# Fitting an antibody to a DUF3006 domain

A protein surface that mixes charged side chains with aromatic and aliphatic ones poses a chemical problem: a binder has to cover the greasy parts while compensating the charges for the water they lose. The target here was a DUF3006 domain-containing protein from an unclassified Thioalkalivibrio, and the binder was an antibody Fv. All structures and binding effects described are computed predictions, not bench measurements.

Target: MSIDKPERGMVDAFEGEWARVIMGEPGYESAQIVPRARLPEDTRVGDVMRVWCPKDVPLEQAAFQFDEQETAEARRRIRSKLDRLRQRQT

Starting antibody: VH: QVQLQQSGAELSKPGASVKMSCKASGYTFTSFSMHWIKQRPGQGLEWIGYIIPKDGSTEYNQNFKDKATLTADKSSSTAYMELSSLTSEDSAVYYCARNDQALAYWGQGTTLTVSS VL: DIQLTQSPSSLAVSAGDNVTMSCKSSQSLFKSTFNKNALAWYQQKPGQSPKLLIYWASTRQSGVPDRFTGSGSGTDFTLTISRVQVEDLAIYYCHQQAKGSTFGGGTKLEIK

Modelled complex:
């Protein structure tokens, strides 16, 4: 292995000095606790990150990069589901 | 390696102010909160507050809101605590500590003596 | 404000003994967001800065010997030291970060 590909991390909650980050793809997710200051400035709940966590390095020392495309796609999926649910209730 | 180097001992008079420092090295200063803790001689630990150097936001123990002011200088990777209107009750060792999942790294402490 | 009460205030044991000390909180330290209790344990040896032993109630900090064990939940927490060594002479503090931050009064461990 030369360079690890980044993992997907979705910021799920903030509380106090920490954030809950959901690592991995749907169906194989794990919740992790990360110091919130490790996340990019202006991070919001629902933001998706590219996470570089080299082997044997604690997650709070990993690099986090905002993934604009994956964040936009995630938000679009949620909006589409809500719109369909509202149409069916009419 | 992560190191927190605190400024040297202080001797002050009642009513004065003092500003002490905590210089961080071996990690990205803006990526963690910095906490401050007081310990009077022969006594336990008392939390003062924290600062998040990334944006300067702070939280204080209610007992220290009118006593302590926390600041940080990102360019020098240094956190500061200023204590005002000193009394003999402020004589103590003061620690800075980096908050990971808990207070994992501590400075060596700064001794403040307030005497008339 | 959350109060932490440690007991006993001091104890003396022989090297090789197992030791248990208590930290009781006036309010639950459980954080549902993290599904964990925001309780840590620190060791402070004479003349030294505190050293983190346990966080999130039961997770051992890197480099801490496995003879140090944290347990408990809600309001009742325990630090256990198995096969106590002479170097374990210290004051032990519990610490909460569930609401603000509070330290317990400490338990002094002596080796007789």
């Amino acid at each position: 292995m030369s360079i690890d590909k980044p993992e997907r991390g979705m910021v799920d909650a903030f509380e106090g000095e920490w954030a809950r980050v959901i690592m991995g793809e749907p169906g194989y997710e794990s919740a992790q606790i990360v110091p919130r200051a490790r996340l990019p400035e202006d991070t919001r709940v629902g933001d998706v990150m590219r996470v570089w966590c080299p082997k044997d390095v604690p997650l709070e020392q990993a690099a986090f990069q905002f993934d604009e495309q994956e964040t936009a796609e995630a938000r679009r999926r949620i909006r589409s589901k809500l719109d369909r649910l509202r149409q069916r209730q009419t | 390696q992560v190191q927190l180097q605190q400024s040297g001992a202080e001797l002050s008079k009642p009513g004065a102010s003092v500003k002490m420092s905590c210089k961080a090295s071996g990690y990205t200063f803006t990526s963690f909160s910095m906490h401050w803790i007081k310990q009077r001689p022969g006594q336990g630990l008392e939390w003062i507050g924290y600062i998040i150097p990334k944006d300067g936001s702070t939280e204080y123990n209610q007992n220290f809101k009118d006593k302590a002011t926390l600041t940080a200088d990102k360019s020098s990777s240094t956190a500061y605590m200023e204590l005002s209107s000193l009394t003999s009750e402020d004589s103590a060792v003061y620690y800075c500590a980096r908050n990971d999942q808990a207070l994992a790294y501590w400075g060596q402490g700064t001794t403040l003596t307030v005497s008339s | 404000d959350i109060q932490l009460t440690q007991s006993p205030s001091s104890l003396a044991v022989s090297a090789g003994d197992n030791v248990t000390m208590s930290c009781k909180s006036s309010q639950s330290l459980f954080k549902s967001t993290f599904n964990k209790n925001a309780l840590a344990w620190y060791q402070q040896k004479p003349g030294q800065s505190p050293k983190l032993l346990i966080y999130w109630a039961s997770t051992r900090q890197s480099g801490v010997p496995d003879r140090f064990t944290g347990s408990g939940s809600g309001t009742d927490f325990t630090l256990t030291i198995s096969r106590v060594q002479v170097e374990d002479l210290a004051i032990y503090y519990c610490h909460q970060q569930a609401k603000g931050s509070t330290f317990g009064g400490g338990t002094k461990l002596e080796i007789k």

Numbering runs sequentially along each chain. H: and L: mark the antibody's heavy and light chains, and target residues have no prefix. Each mutant was built on the working design, the best so far, which at first was the starting antibody.

## Around E17 and W18

The first mutant combined H:T30Y, H:S33Q and H:N99Y. H:T30 had grazed A37, while H:S33 and H:N99 both hydrogen-bonded to E17. This variant was predicted to be a far weaker binder than the working design. It could not be placed reliably on the target, perhaps because larger side chains crowded E17.

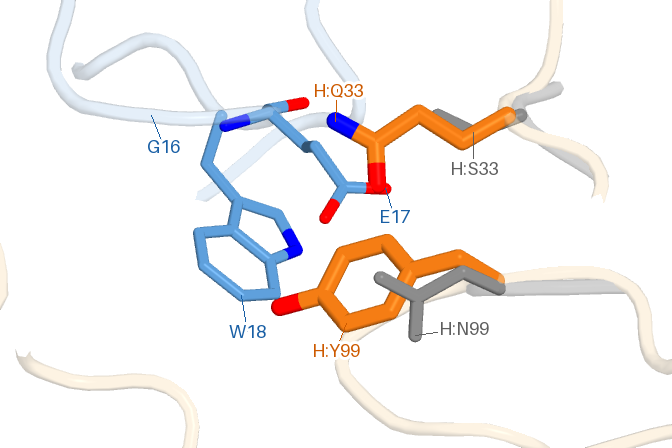
H:N99Y and H:S33Q near G16, E17 and W18, overlaid on the earlier pose, with old side chains gray, new ones orange and target residues blue. Only one of the repeated predictions is pictured each time, with dashes for its possible hydrogen bonds; only those that persist from model to model count as bonds in the text.

Next came H:D100E and L:T33V. H:D100 had bonded to W18 through its backbone, and L:T33 had hydrogen-bonded to E15 and lain against E15 and R20. Following these changes, the target was expected to be bound less well. H:E100 kept the backbone bond but sat near the like charge of E60. L:V33 held on to R20 but, lacking a hydroxyl, lost E15. Either could have cost binding.

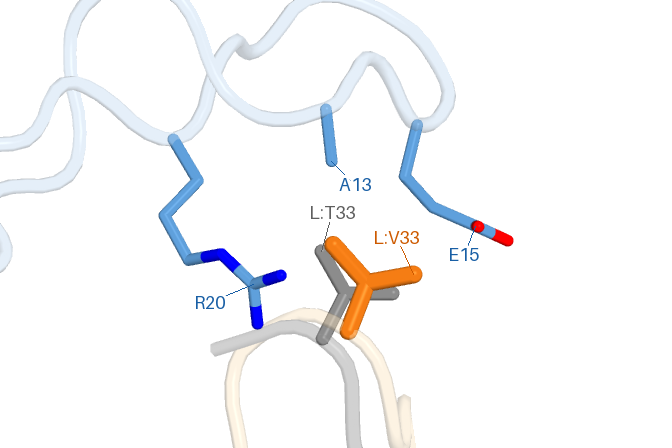
L:T33V beside A13, E15 and R20.

H:D100T, L:F34W and L:Q97S all altered neighbors of W18. Besides the H:D100 backbone bond, L:Q97 had leaned on that residue, and L:F34 had nestled among E15, W18, A19, R20 and I33. Relative to the working design, the mutant seemed to strongly disfavor complex formation. No dependable pose emerged; an indole may have been too big for the phenyl ring's niche.

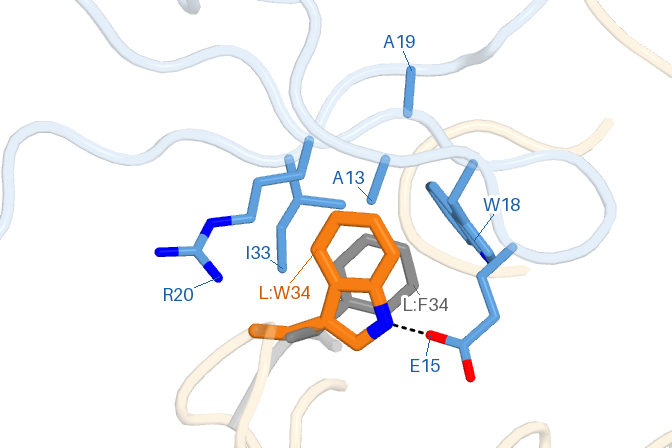
L:F34W among E15, W18, A19, R20 and I33.

H:S31D replaced a serine that touched and hydrogen-bonded to R38, and L:Q97K replaced the glutamine against W18. Predicted affinity was essentially unaltered, and neither change was kept. H:D31 still touched R38, with a bond between backbones, while L:K97 stayed on W18 and formed a salt bridge to E17. Any gain may have been offset as H:F32 came away from P35 and L:T33 loosened against E15.

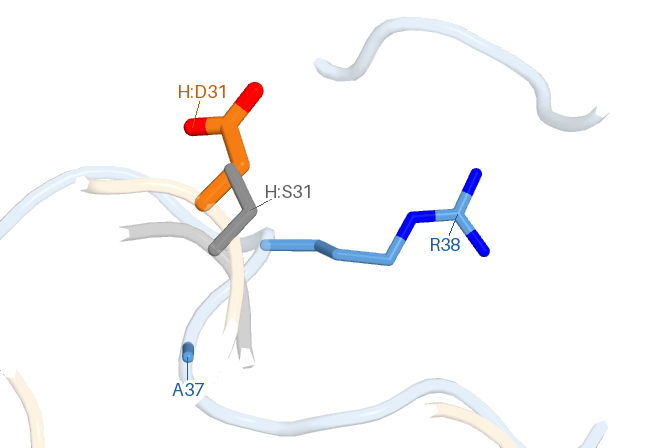
H:S31D beside A37 and R38.

H:N99W and L:Q97N again changed a hydrogen-bond partner of E17 and the glutamine on W18. The computed effect on binding was a large reduction, with no credible docking arrangement. As with tyrosine, a bulky ring at H:99 probably suited E17 poorly, though neither was tested alone.

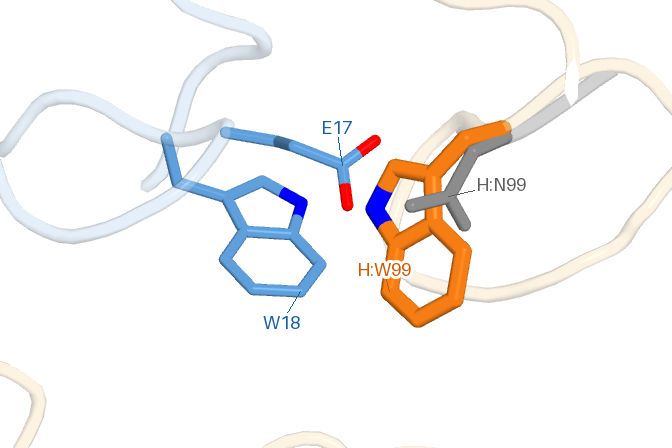
H:N99W near E17 and W18, overlaid on the earlier pose.

H:S33D changed the serine bonded to E17, and H:I52S shortened a residue that just brushed A37. This mutant was predicted to be a stronger binder, and it became the working design. H:S52 still only brushed A37, while H:D33 lost the hydrogen bond and rested against E17, acid beside acid. These contacts did not explain the gain, and neither change could be credited separately.

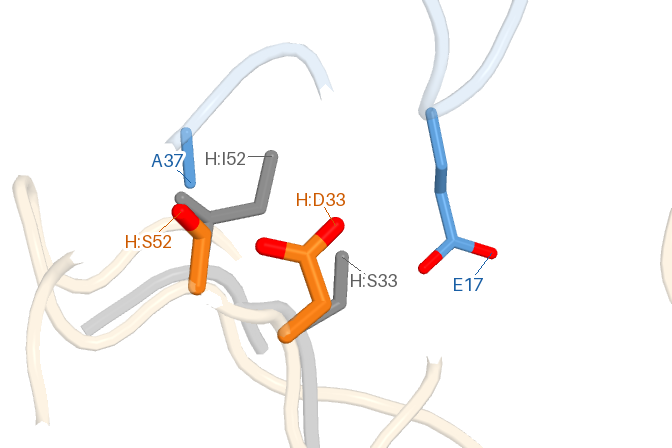
H:S33D and H:I52S with E17 and A37.

## P35, the helices and the R20 strand

H:F32L, H:K54E and L:F34L came together. H:F32 had covered P35 and R38, H:K54 had touched A37 and bonded to the backbone of A37 and L39, and L:F34 had filled its niche by W18. Afterward, the target was expected to be bound far less well. The complex had no well-defined pose. Leucines offer less flat surface than rings, and glutamate cannot donate lysine's hydrogen bonds, so several losses may have compounded.

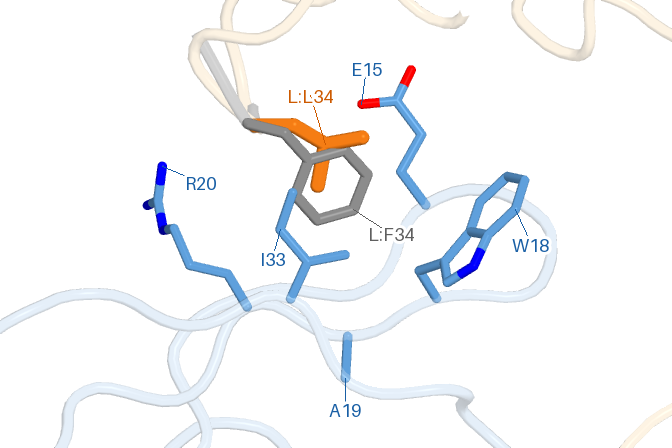
L:F34L near W18, R20 and I33, overlaid on the earlier pose.

The next mutant restored a serine with H:D33S and added H:D100N and L:Q97R. H:D33 had lain against E17, H:D100 had bonded to W18 close to E60, and L:Q97 had touched W18. In the prediction, this set disfavored complex formation. Yet H:S33 regained its E17 bond, H:N100 bonded to E60, L:R97 formed a salt bridge to E17, and H:K54 reached E41. As in the L:Q97K mutant, H:F32 left P35 and L:T33 loosened against E15, suggesting that a long cation at L:97 shifted the fit.

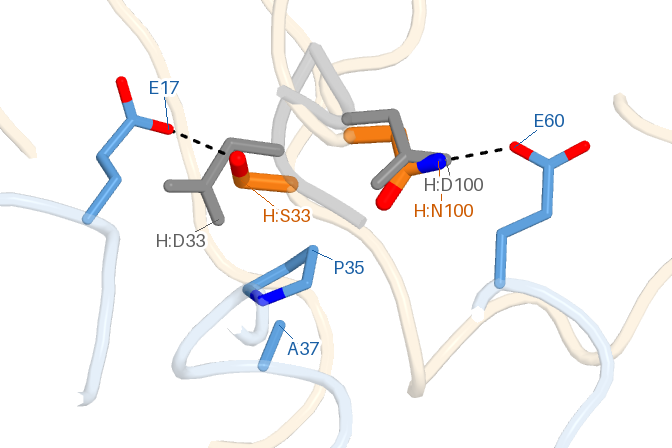
H:D100N and H:D33S with E17, P35, A37 and E60.

H:F32D, H:R98Y and L:F34Y altered the ring over P35 and R38, an arginine salt-bridged to E60, and the ring beside W18. Predicted affinity was severely compromised, and the binding geometry was left unresolved. Losing both the cover on P35 and the partner of E60 was a plausible cause, so the added hydroxyl at L:34 could not be judged.

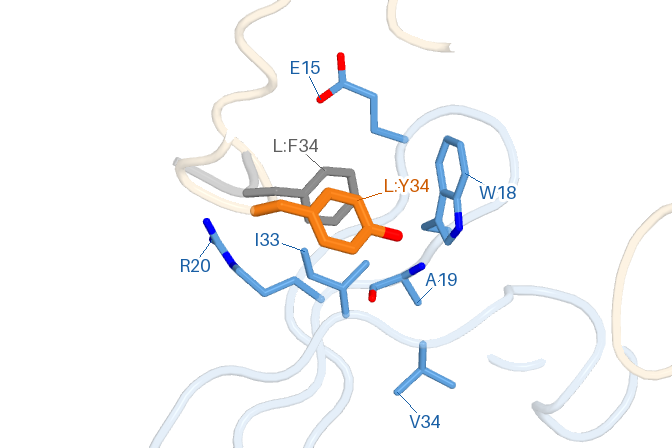
L:F34Y near W18, R20 and I33, overlaid on the earlier pose.

H:F32W and H:R98K were chemically milder, keeping a ring where one had covered P35 and R38 and a cation where one had paired with E60. Judged against the working design, the computed effect was a steep reduction in binding. No trustworthy pose was found. Lysine may have been unable to reproduce arginine's reach and hydrogen-bond geometry, though this pair could not isolate that.

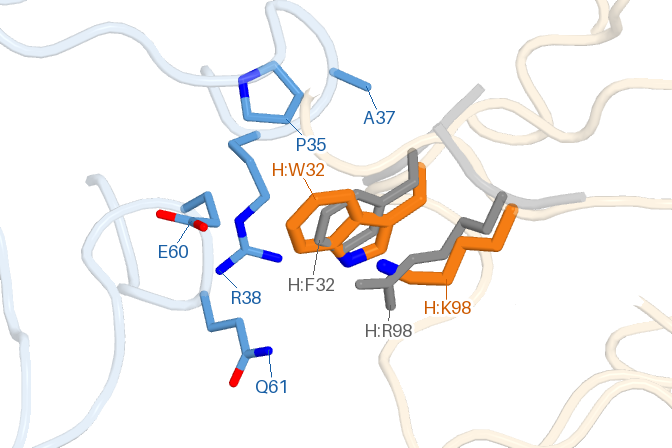
H:F32W and H:R98K with P35, R38, E60 and Q61.

H:S31I, H:R98H and L:F34D replaced a serine against R38, the partner of E60 and the phenyl ring by W18. The variant was predicted to be a much weaker binder and had no settled placement. Histidine is short and mostly neutral, and aspartate would bring a charge into a partly greasy niche beside E15; both were likely liabilities.

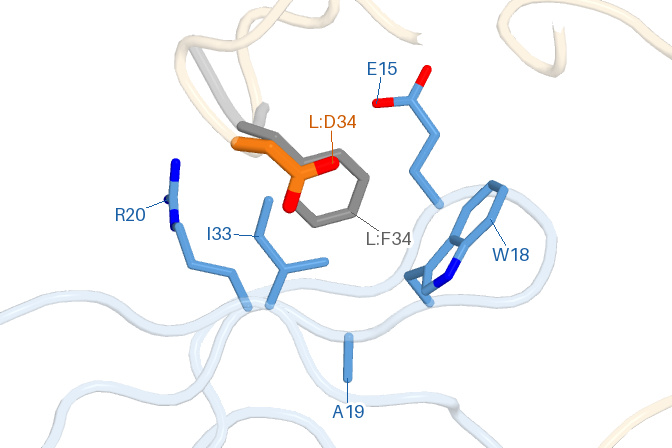
L:F34D near E15, W18 and I33, overlaid on the earlier pose.

## The acidic patch and its borders

H:H35L and L:T33H changed residues that hydrogen-bonded to E17 and E15, respectively. With these changes, the target was expected to be bound far more poorly. The mutant lacked a reliable pose. Leucine cannot donate a side-chain hydrogen bond, and histidine may not have fitted where threonine did.

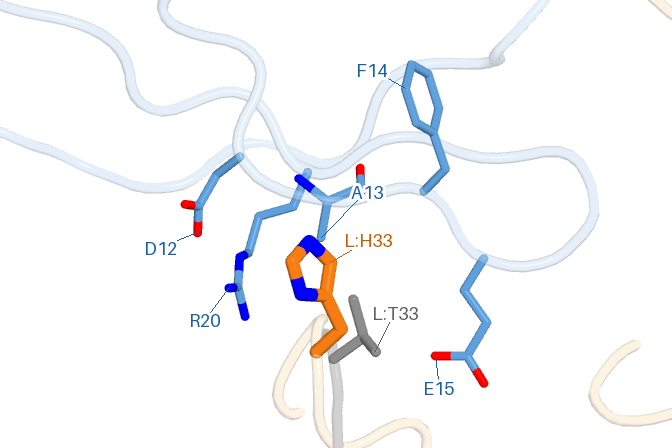
L:T33H near E15 and R20, overlaid on the earlier pose.

H:S31G removed a side chain lying on R38, while H:D33E and H:Y50R changed two lying on E17. Relative to the working design, the modelled changes seemed to disfavor binding. H:G31 only skimmed P35, A37 and R38. H:R50 made a salt bridge to E17, but H:E33 remained against that same acid, and the longer charged side chains may have been hard to accommodate.

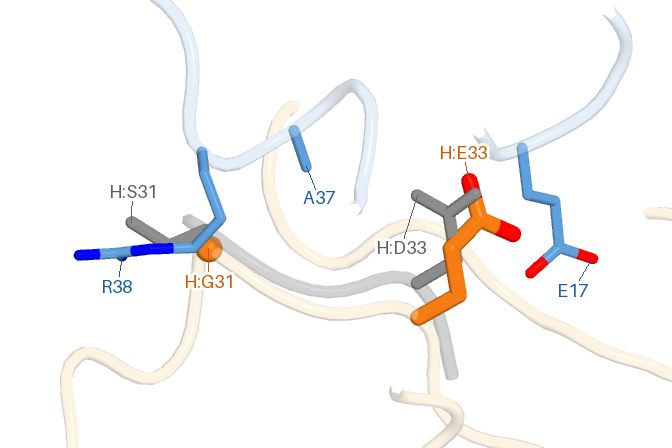
H:S31G and H:D33E with E17, A37 and R38.

H:S31N, H:Y50V and L:T33E changed the serine on R38, the ring on E17 and the threonine bonded to E15. Predicted affinity was badly compromised, and no convincing complex formed. Valine probably covered E17 less well, and glutamate at L:33 would have set another acid against E15.

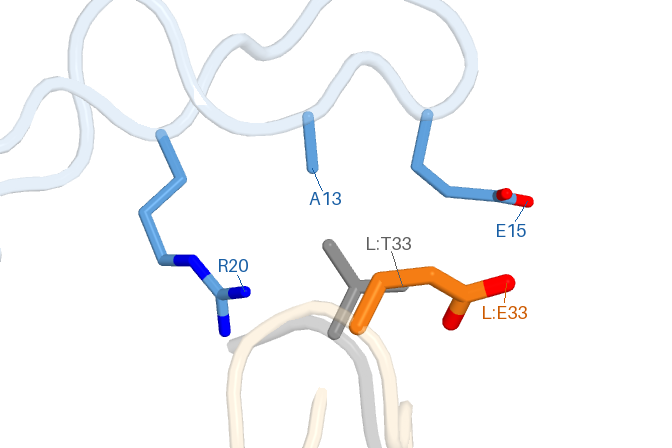
L:T33E beside A13, E15 and R20.

H:Y50R returned, again replacing the ring on E17, with L:S32D at a position that grazed R20. The predicted effect was a reduction in binding. H:R50 again formed its salt bridge and H:S31 gained a hydrogen bond to R38, while L:D32 made no lasting contact. Both arginine mutants hinted that this ion pair did not make up for the tyrosine.

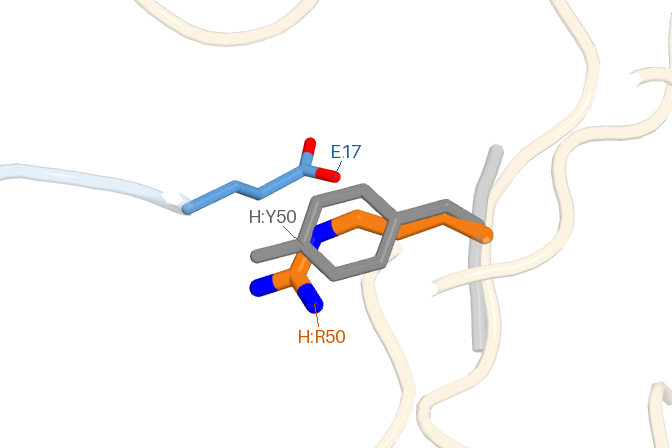
H:Y50R beside E17.

H:S31G and H:F32W, at the residues touching R38, were joined by H:Q101M, where glutamine had touched I33 and bonded to its backbone. This variant was predicted to be a stronger binder and became the working design. H:G31 barely met the target, but H:W32 covered P35 and R38 and extended to Q61. H:M101 gave up the hydrogen bond and spread across W18, I33, V34 and P35. Broader nonpolar contact probably helped, although no change was isolated. That tryptophan was tolerated here also cast suspicion on H:R98K in the earlier pair.

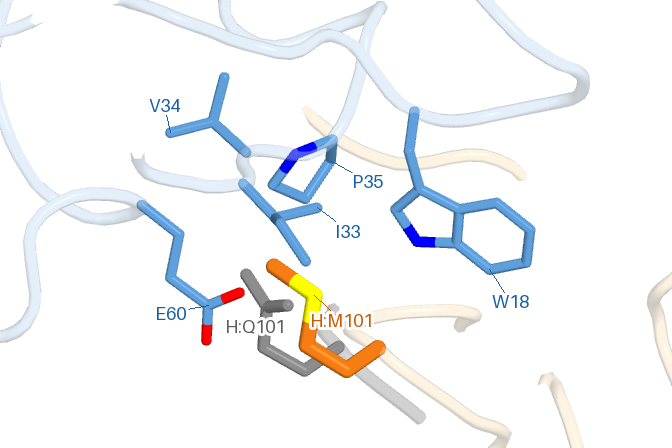
H:Q101M among W18, I33, V34, P35 and E60.

## What the site asks of a binder

That last mutant was the best overall, carrying H:S31G, H:F32W, H:S33D, H:I52S and H:Q101M. It was predicted to bind better than the starting antibody, with moderate confidence in the modelled interface.

Final antibody: VH: QVQLQQSGAELSKPGASVKMSCKASGYTFTGWDMHWIKQRPGQGLEWIGYISPKDGSTEYNQNFKDKATLTADKSSSTAYMELSSLTSEDSAVYYCARNDMALAYWGQGTTLTVSS VL: DIQLTQSPSSLAVSAGDNVTMSCKSSQSLFKSTFNKNALAWYQQKPGQSPKLLIYWASTRQSGVPDRFTGSGSGTDFTLTISRVQVEDLAIYYCHQQAKGSTFGGGTKLEIK

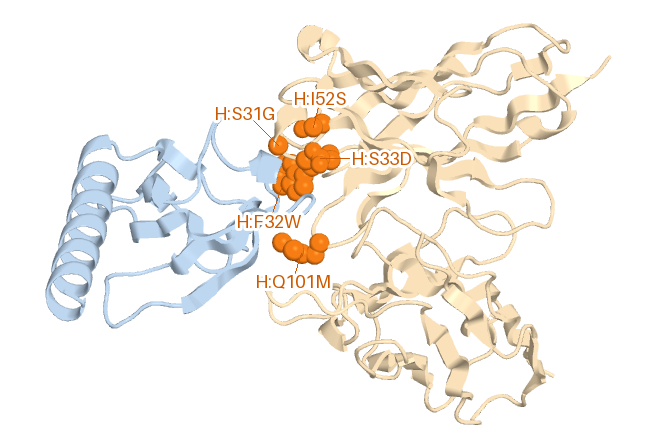
The final complex, with the target pale blue, the antibody pale orange and side chains differing from the start as orange spheres.

The predictions favored broad nonpolar cover from W18 to P35: phenylalanine at L:34, the unchanged L:W56, methionine at H:101 and an aromatic ring at H:32. Around the acids, they favored keeping the hydrogen-bond donors H:H35 and H:N99 and the H:Y50 ring at E17, and L:T33 and the unchanged L:K31 at E15. H:K54 held the backbone of A37 and L39. Aspartate at H:33 with serine at H:52 was favored for reasons that remained unclear.

Because changes came in groups, the cautions are tentative. The predictions argued against bulky rings at H:99, against replacing L:F34 or L:T33, and against replacing H:R98, even though its salt bridge was not evident in the final model. They gave no support to adding cations aimed at E17, since no mutant that gained such a salt bridge was predicted to bind better.